Substitutions in a nanobody designed against bacterial L-rhamnose mutarotase

Target, bacterial L-rhamnose mutarotase: MQRVAQIIRLKPEVIQEYKRIHAAVWPGVLEQIHGSGIRNYSIFLREPENLLFAYFEYHGDDLAADMARMADDPTTQEWWKVTDPMQSPLETIAEGEWWAGAEEVFHTD

Starting nanobody, numbered sequentially along the chain: QLQLVESGGGLVQAGGSMRLSCAASRNIDNWFMGWHRQAPGKQRELVAKIPNEVPIYADSVKGRFTISRDNTKNTVYLQMNSLKVEDTAVYYCAATKRYVTEGYWGQGTQVTVSS

Predicted starting complex, target first:
């Protein structure tokens, strides 16, 4: 199992809409998330800095392959057409990133 | 397959301007598009990328270069202003999908900035 943390900025004008659509995420998106080995997926918003923090636990065998498969899922792609315009990637994202990955520096059970 | 063809390179005097174009062989919606460059004897480096509508620039080109995309024409542009001799390089168009580190590259177009 791997713990994953990610960061992106949320545009201030869409905060209420972002919260609204994440209260009822499309079933096909949730199915793809679960089918990719992702569990305990939470997204936190810090206002007024308007930073989104994501955390999830990955239980699969190959995270890169599962993420690449997710990126090819048509329903997930349609979801991202809705959410991507709401977000602003950090300037320091690596190749292929939208959300910026973060290093785990501490863990306790 | 995605094919990328760059055009618009050439010779320009320092302080001048040049516009590069990158024509894609198919729809570039949902593709992270960008420009990289490689000067002689140097590693290829990012110049600008536009993963959606929000451009991201290398520090060395901020305020001088502008990346844009026209998805209806499957084309990405790089407007280069206030060119410096240090900008001399082969410029490559690149396309990647989210979460995939291997991408597609054009053949490159030479930009030469003379003093």
């Amino acid at each position: 199992m791997q713990r994953v943390a990610q960061i992106i900025r949320l545009k201030p004008e869409v905060i209420q809409e972002y919260k609204r659509i994440h209260a009822a995420v499309w079933p096909g998106v949730l199915e793809q998330i679960h089918g990719s080995g992702i569990r305990n997926y939470s997204i936190f918003l810090r206002e007024p800095e308007n930073l989104l923090f994501a955390y999830f636990e990955y239980h699969g065998d190959d995270l890169a392959a599962d993420m690449a498969r997710m990126a090819d899922d048509p329903t997930t792609q349609e979801w991202w057409k809705v959410t991507d315009p709401m977000q602003s990637p950090l300037e320091t994202i690596a190749e292929g990133e939208w959300w910026a990955g973060a290093e785990e520096v501490f863990h306790t059970d | 397959q995605l094919q990328l063809v760059e055009s618009g390179g050439g010779l320009v005097q320092a302080g001048g301007s040049m516009r590069l174009s990158c024509a894609a062989s198919r729809n570039i919606d949902n593709w992270f598009m960008g420009w990289h460059r490689q000067a002689p004897g140097k590693q290829r480096e990012l110049v600008a990328k536009i993963p959606n509508e929000v451009p991201i620039y290398a520090d060395s080109v901020k305020g001088r270069f502008t990346i844009s995309r026209d998805n209806t024409k499957n084309t990405v542009y790089l407007q280069m202003n206030s060119l410096k001799v240090e900008d001399t390089a082969v410029y490559y168009c690149a396309a990647t999908k989210r979460y995939v580190t291997e991408g597609y590259w054009g053949q490159g177009t030479q930009v030469t900035v003379s003093s």

The structures and binding changes described here are all computed predictions, not laboratory measurements.

1. The first variant changes N to I at position 30 in the nanobody's CDR1, and predicted binding is essentially unchanged. N30 only grazes target K81, whereas I30 rests against target Q77. This new packing brings no evident benefit, so the starting nanobody remains the working design.

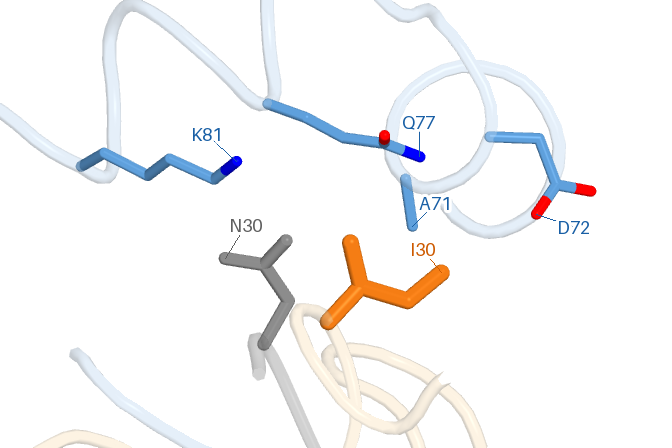
N to I at position 30, with the old side chain in gray, the new one in orange, and target A71, D72, Q77 and K81 in blue. The close-ups each come from a single predicted structure, whose polar contacts are dashed; the text counts only contacts that most of the models share.

2. With R to V at position 98 in CDR3, predicted affinity decreases sharply. R98 lies against target W80 and W98 and forms a salt bridge with target D84. Valine is short and uncharged, so it probably cannot reproduce either interaction. The variant has no reliably modelled binding position and is dropped.

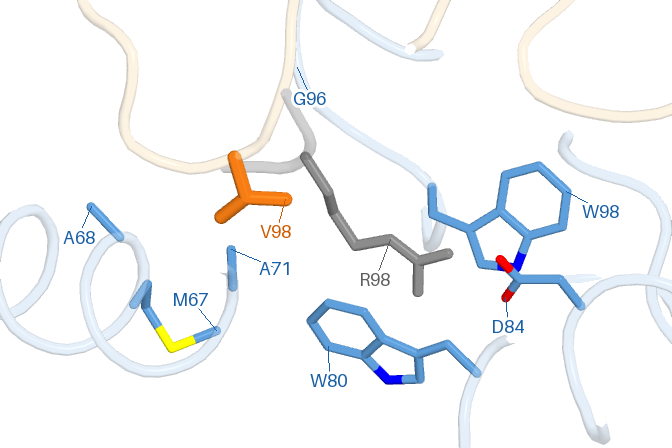
R to V at position 98, overlaid on the earlier design's pose, with target W80, D84 and W98.

3. Combining I to Y at position 56 in CDR2 with K to H at position 97 in CDR3 is predicted to be severely damaging. In the working design, I56 brushes target I93 and K97 forms a salt bridge with target D72. The variant cannot be placed on the target with confidence. A shorter, mostly neutral histidine would plausibly lose the bridge, but the tyrosine may also contribute, and neither is kept.

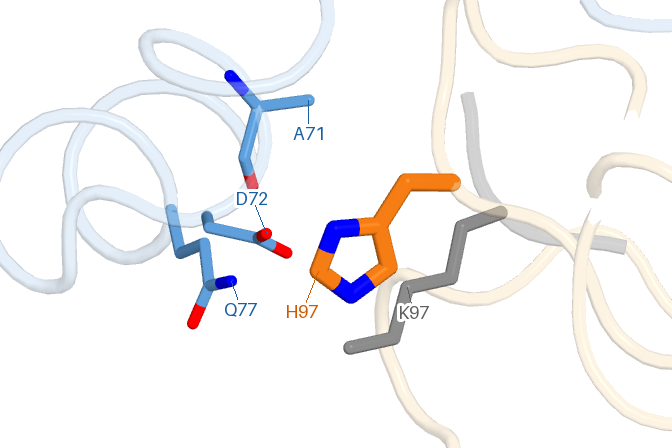
K to H at position 97, with target A71, D72 and Q77.

4. The substitution T to K at position 96 in CDR3 is predicted to be tolerated, without a gain. T96 sits against target E95; the lysine keeps that contact, adds a salt bridge to the same residue and reaches target G96. The added contacts do not explain the neutral result, although exposed charge pairs often gain little over their interactions with water. The working design keeps threonine.

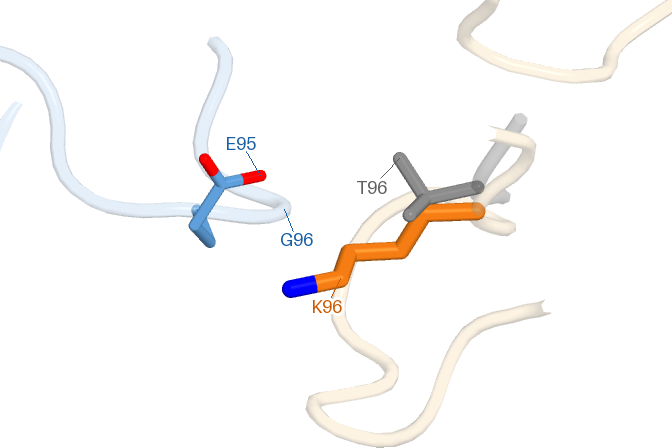
T to K at position 96, with target E95 and G96.

5. Changing D to E at position 29 in CDR1 increases predicted affinity. D29 has no consistent contact with the target, while E29 lies against target K81 and forms a salt bridge with it. Both side chains are negative, so the benefit likely comes from reach, with one extra methylene bringing the carboxylate to the lysine. E29 enters the working design.

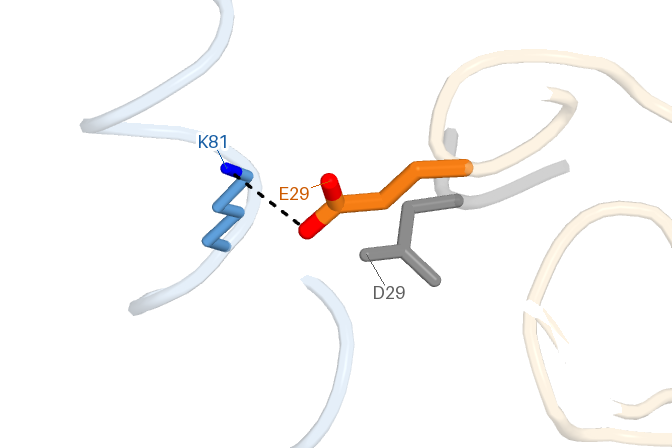
D to E at position 29, with target K81.

6. When I to L at position 56 accompanies R to W at position 98, predicted binding is greatly reduced. In the current working design, I56 contacts target E91 and I93, and R98 still engages target W80, D84 and W98. No dependable complex emerges for the variant, which is set aside. Replacing a flexible cation with a bulky neutral ring is the likelier cause, though the leucine's effect is not separated.

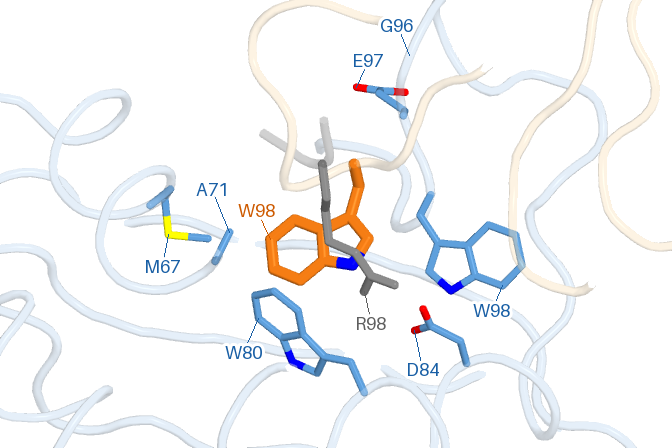
R to W at position 98, with target M67, W80, D84 and W98.

7. For F to V at position 32 in CDR1 together with V to Y at position 100 in CDR3, the predicted effect is negative. F32 covers target G96 and W98, whereas the smaller V32 makes no lasting contact. Y100 retains the contact of V100 with target A68 and adds packing and a hydrogen bond to target D72; binder T96 also gains a hydrogen bond to target E95. Losing the phenyl ring may outweigh these additions, but neither substitution is tested alone, and both are discarded.

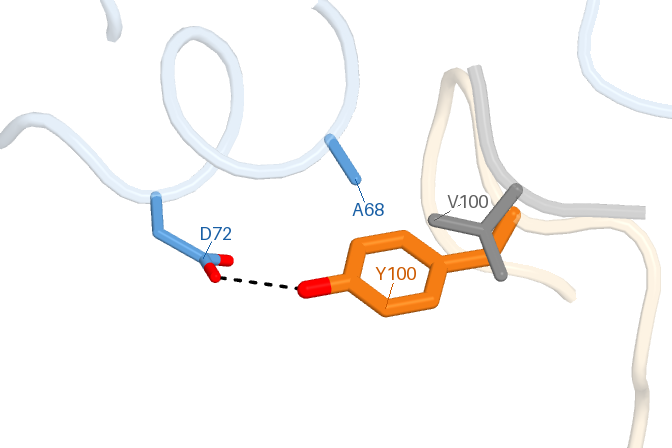
V to Y at position 100, with target A68 and D72.

8. Substituting R to T at position 98 causes a large decrease in predicted affinity. The variant's placement on the target is uncertain. Threonine is polar, but like valine it presumably lacks the length to lie along target W80 and W98 and the charge to pair with target D84. Arginine stays.

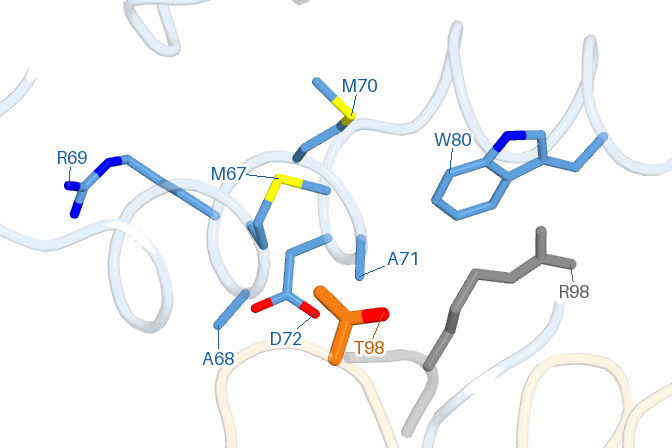
R to T at position 98, superimposed on the earlier design's pose, with target M67, A71 and W80.

9. The double substitution of R to N at position 98 and Y to G at position 99 is predicted to be highly damaging. Next to the R98 contacts, binder Y99 normally presses against target M67 and W80 and makes a backbone-to-backbone hydrogen bond with target G96. Asparagine removes the charge, while glycine removes the ring and may loosen CDR3. Their shares of the loss are unknown, and the variant, which yields no trustworthy bound structure, is not retained.

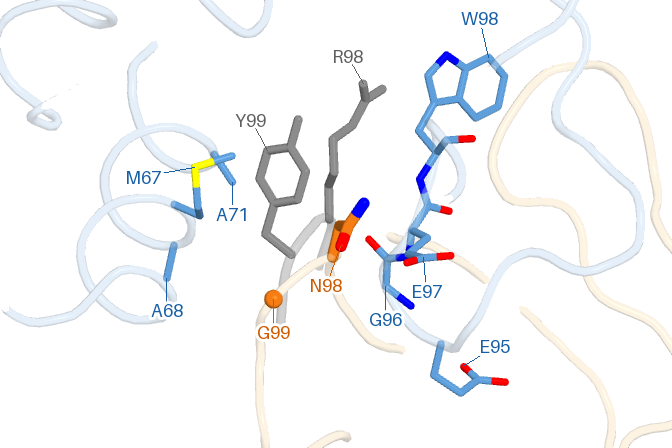
R to N at position 98 and Y to G at position 99, overlaid on the earlier design's pose, with target M67, G96 and W98.

10. After V to P at position 54 in CDR2, predicted binding is reduced. V54 touches target P89, but proline finds no stable partner. The losses spread along CDR2: binder K49 gives up its packing on target I93 and its hydrogen bond to that residue's backbone, and binder N52 loses a hydrogen bond to target D84. This suggests that proline's constrained backbone reshapes the loop, and valine is kept.

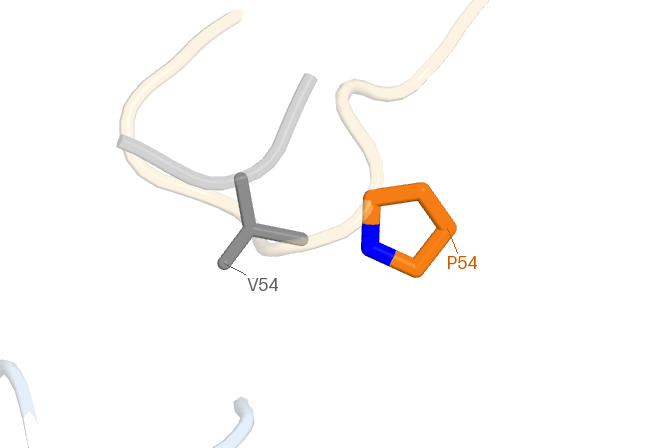
V to P at position 54, with the old binder laid onto the new pose and no target residue near enough to draw.

11. The substitution N to R at position 52 in CDR2 is predicted to be advantageous. N52 hydrogen-bonds to target D84 and contacts target W98. R52 packs against both and forms a salt bridge with the aspartate, while binder V54 gains a contact with target W98. A long, positive side chain appears well suited to this pairing of an acid and an aromatic ring, much as at binder position 98. R52 joins E29 in the working design.

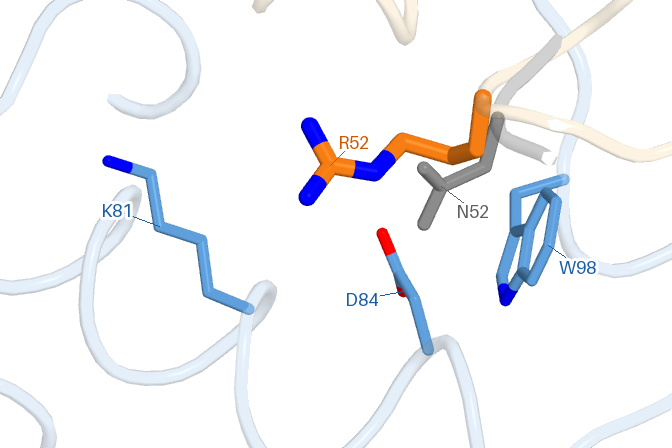
N to R at position 52, with target K81, D84 and W98.

12. Predicted affinity stays about level with T to V at position 101 in CDR3. T101 makes only glancing contact with target E95, and the similarly sized valine has no persistent partner. The threonine hydroxyl therefore seems to matter little at this peripheral site. The substitution is not carried forward.

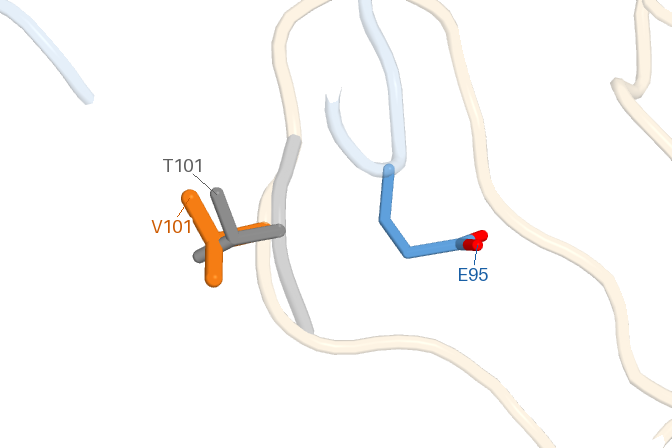
T to V at position 101, with target E95.

13. Pairing F to K at position 32 with I to H at position 56 has a strongly negative predicted effect. Two hydrophobic side chains are replaced at once: F32, which meets target G96 and W98, and I56, which meets target E91 and I93. Charged or polar replacements may pack poorly here, but the variant's binding geometry is unresolved and the loss cannot be assigned to either one. The working design stands.

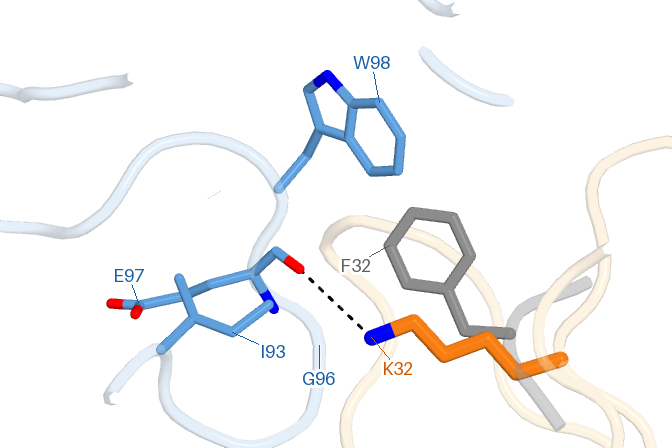
F to K at position 32, with target I93, G96, E97 and W98.

14. With R to Y at position 98, predicted binding is much reduced. Tyrosine still lies against target W80 and W98, but the salt bridge to target D84 is gone. Binder Y99 also loses its contact with target W80, while binder F32 picks up one with target E97. Packing alone thus appears insufficient at position 98, consistent with every other neutral replacement tried there. R98 is retained.

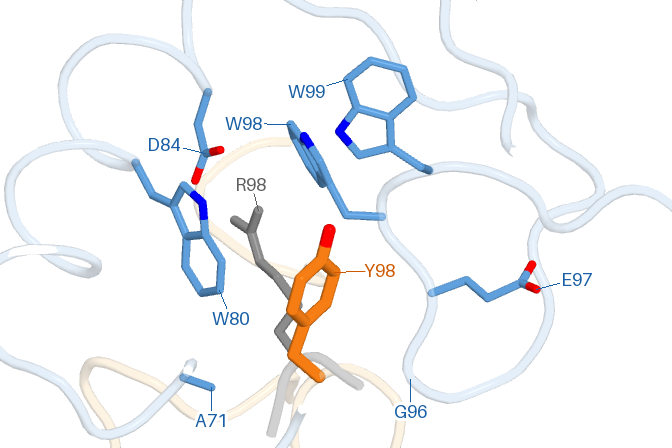
R to Y at position 98, with target W80, D84, E97 and W98.

15. Predicted binding is improved by N to L at position 30 combined with Y to F at position 99. In the working design, N30 now touches and hydrogen-bonds to target Q77; leucine gives up that bond and packs against both Q77 and K81 of the target. F99 preserves the contacts with target M67 and W80 and the backbone hydrogen bond to target G96, and adds target M70. A ring without a hydroxyl may suit these methionines better, although the gain could come from either substitution. Both pass into the working design.

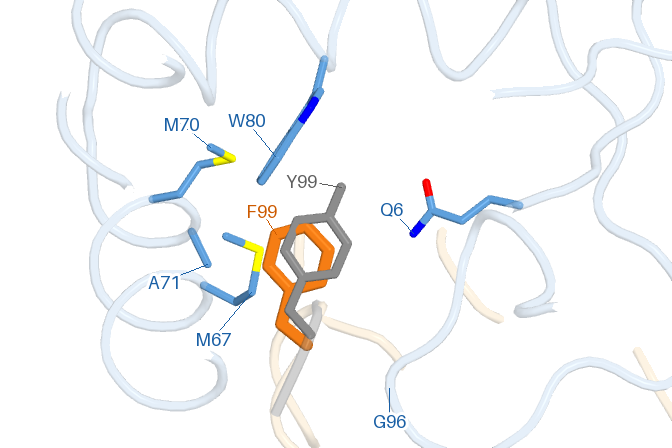
Y to F at position 99, with target M67, M70, W80 and G96.

16. Introducing E to Y at position 29 and L to Y at position 30 decreases predicted affinity. Y29 rests on target K81 but cannot form the salt bridge that E29 makes with it. Y30 maintains the leucine's contacts with target Q77 and K81 and adds a hydrogen bond to target E78. The lost charge pair is a plausible cause, as is the bulk of two adjacent rings. Neither tyrosine is adopted.

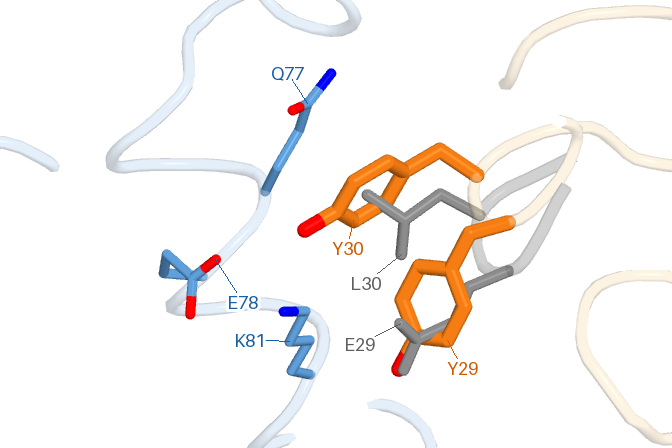
E to Y at position 29 and L to Y at position 30, with target Q77, E78 and K81.

17. The substitution F to Y at position 32 is predicted to be very damaging. The ring stays against target G96 but exchanges target W98 for E97. Farther away, target E91 loses both its packing with binder I56 and its salt bridge with K62 of the binder framework. Accommodating the added hydroxyl may shift the nanobody enough to disturb these other contacts. Phenylalanine remains.

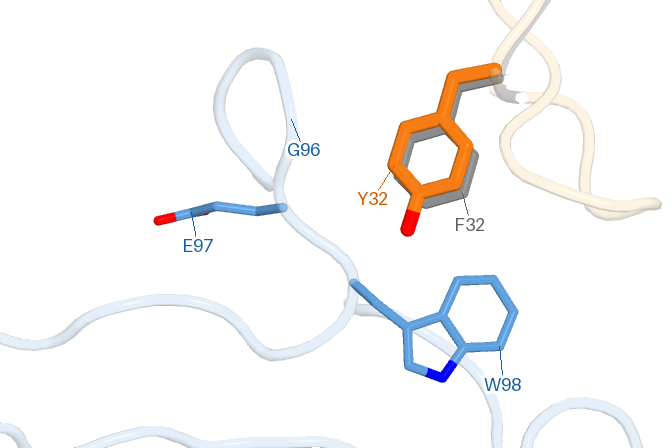
F to Y at position 32, with target G96, E97 and W98.

The best design of the series is variant 15, whose predicted binding is greatly improved over the start and whose interface is modelled with confidence. It carries D to E at position 29, N to L at position 30, N to R at position 52 and Y to F at position 99.

Final nanobody: QLQLVESGGGLVQAGGSMRLSCAASRNIELWFMGWHRQAPGKQRELVAKIPREVPIYADSVKGRFTISRDNTKNTVYLQMNSLKVEDTAVYYCAATKRFVTEGYWGQGTQVTVSS

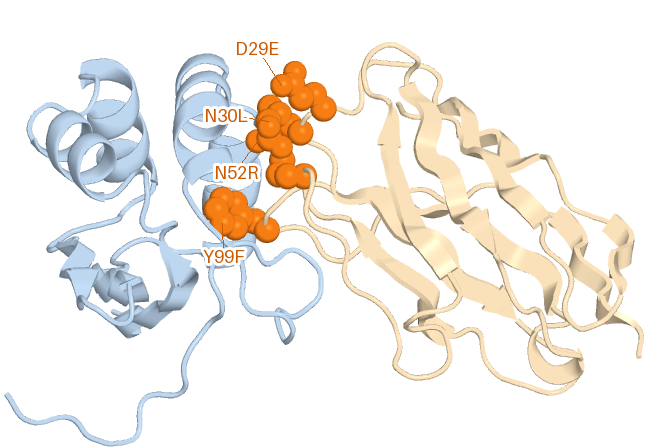
The final complex, with the target in pale blue, the binder in pale orange and the side chains that differ from the start as orange spheres.

Overall, the predictions favor a binder that meets target W80, D84 and W98 with long, positive side chains. Arginine at binder position 98 engages all three, and a second arginine at position 52 reinforces the contacts with the last two. Complementary charges surround this center: binder E29 reaches target K81 where aspartate does not, and binder K97 and K62 pair with target D72 and E91, respectively.

The favored packing residues are nonpolar. Phenylalanine at binder position 32 covers target G96 and W98, and phenylalanine at position 99 meets target M67, M70 and W80 while its backbone bonds to target G96. Binder L30, supported only in combination with F99, lies against target Q77 and K81, and binder V100 contacts target A68. In CDR2, P51, V54 and I56 follow the target loop running from P89 to W98, and binder K49 bonds to the backbone of target I93.

The predictions argue against neutral replacements for binder R98, tyrosine at position 32 and proline at position 54. Valine or lysine at position 32, histidine at 97 and glycine at 99 are also suspect, though each is seen only alongside another substitution. The changes tried near target E95, at binder positions 96 and 101, offer no predicted gain, even when they add a salt bridge.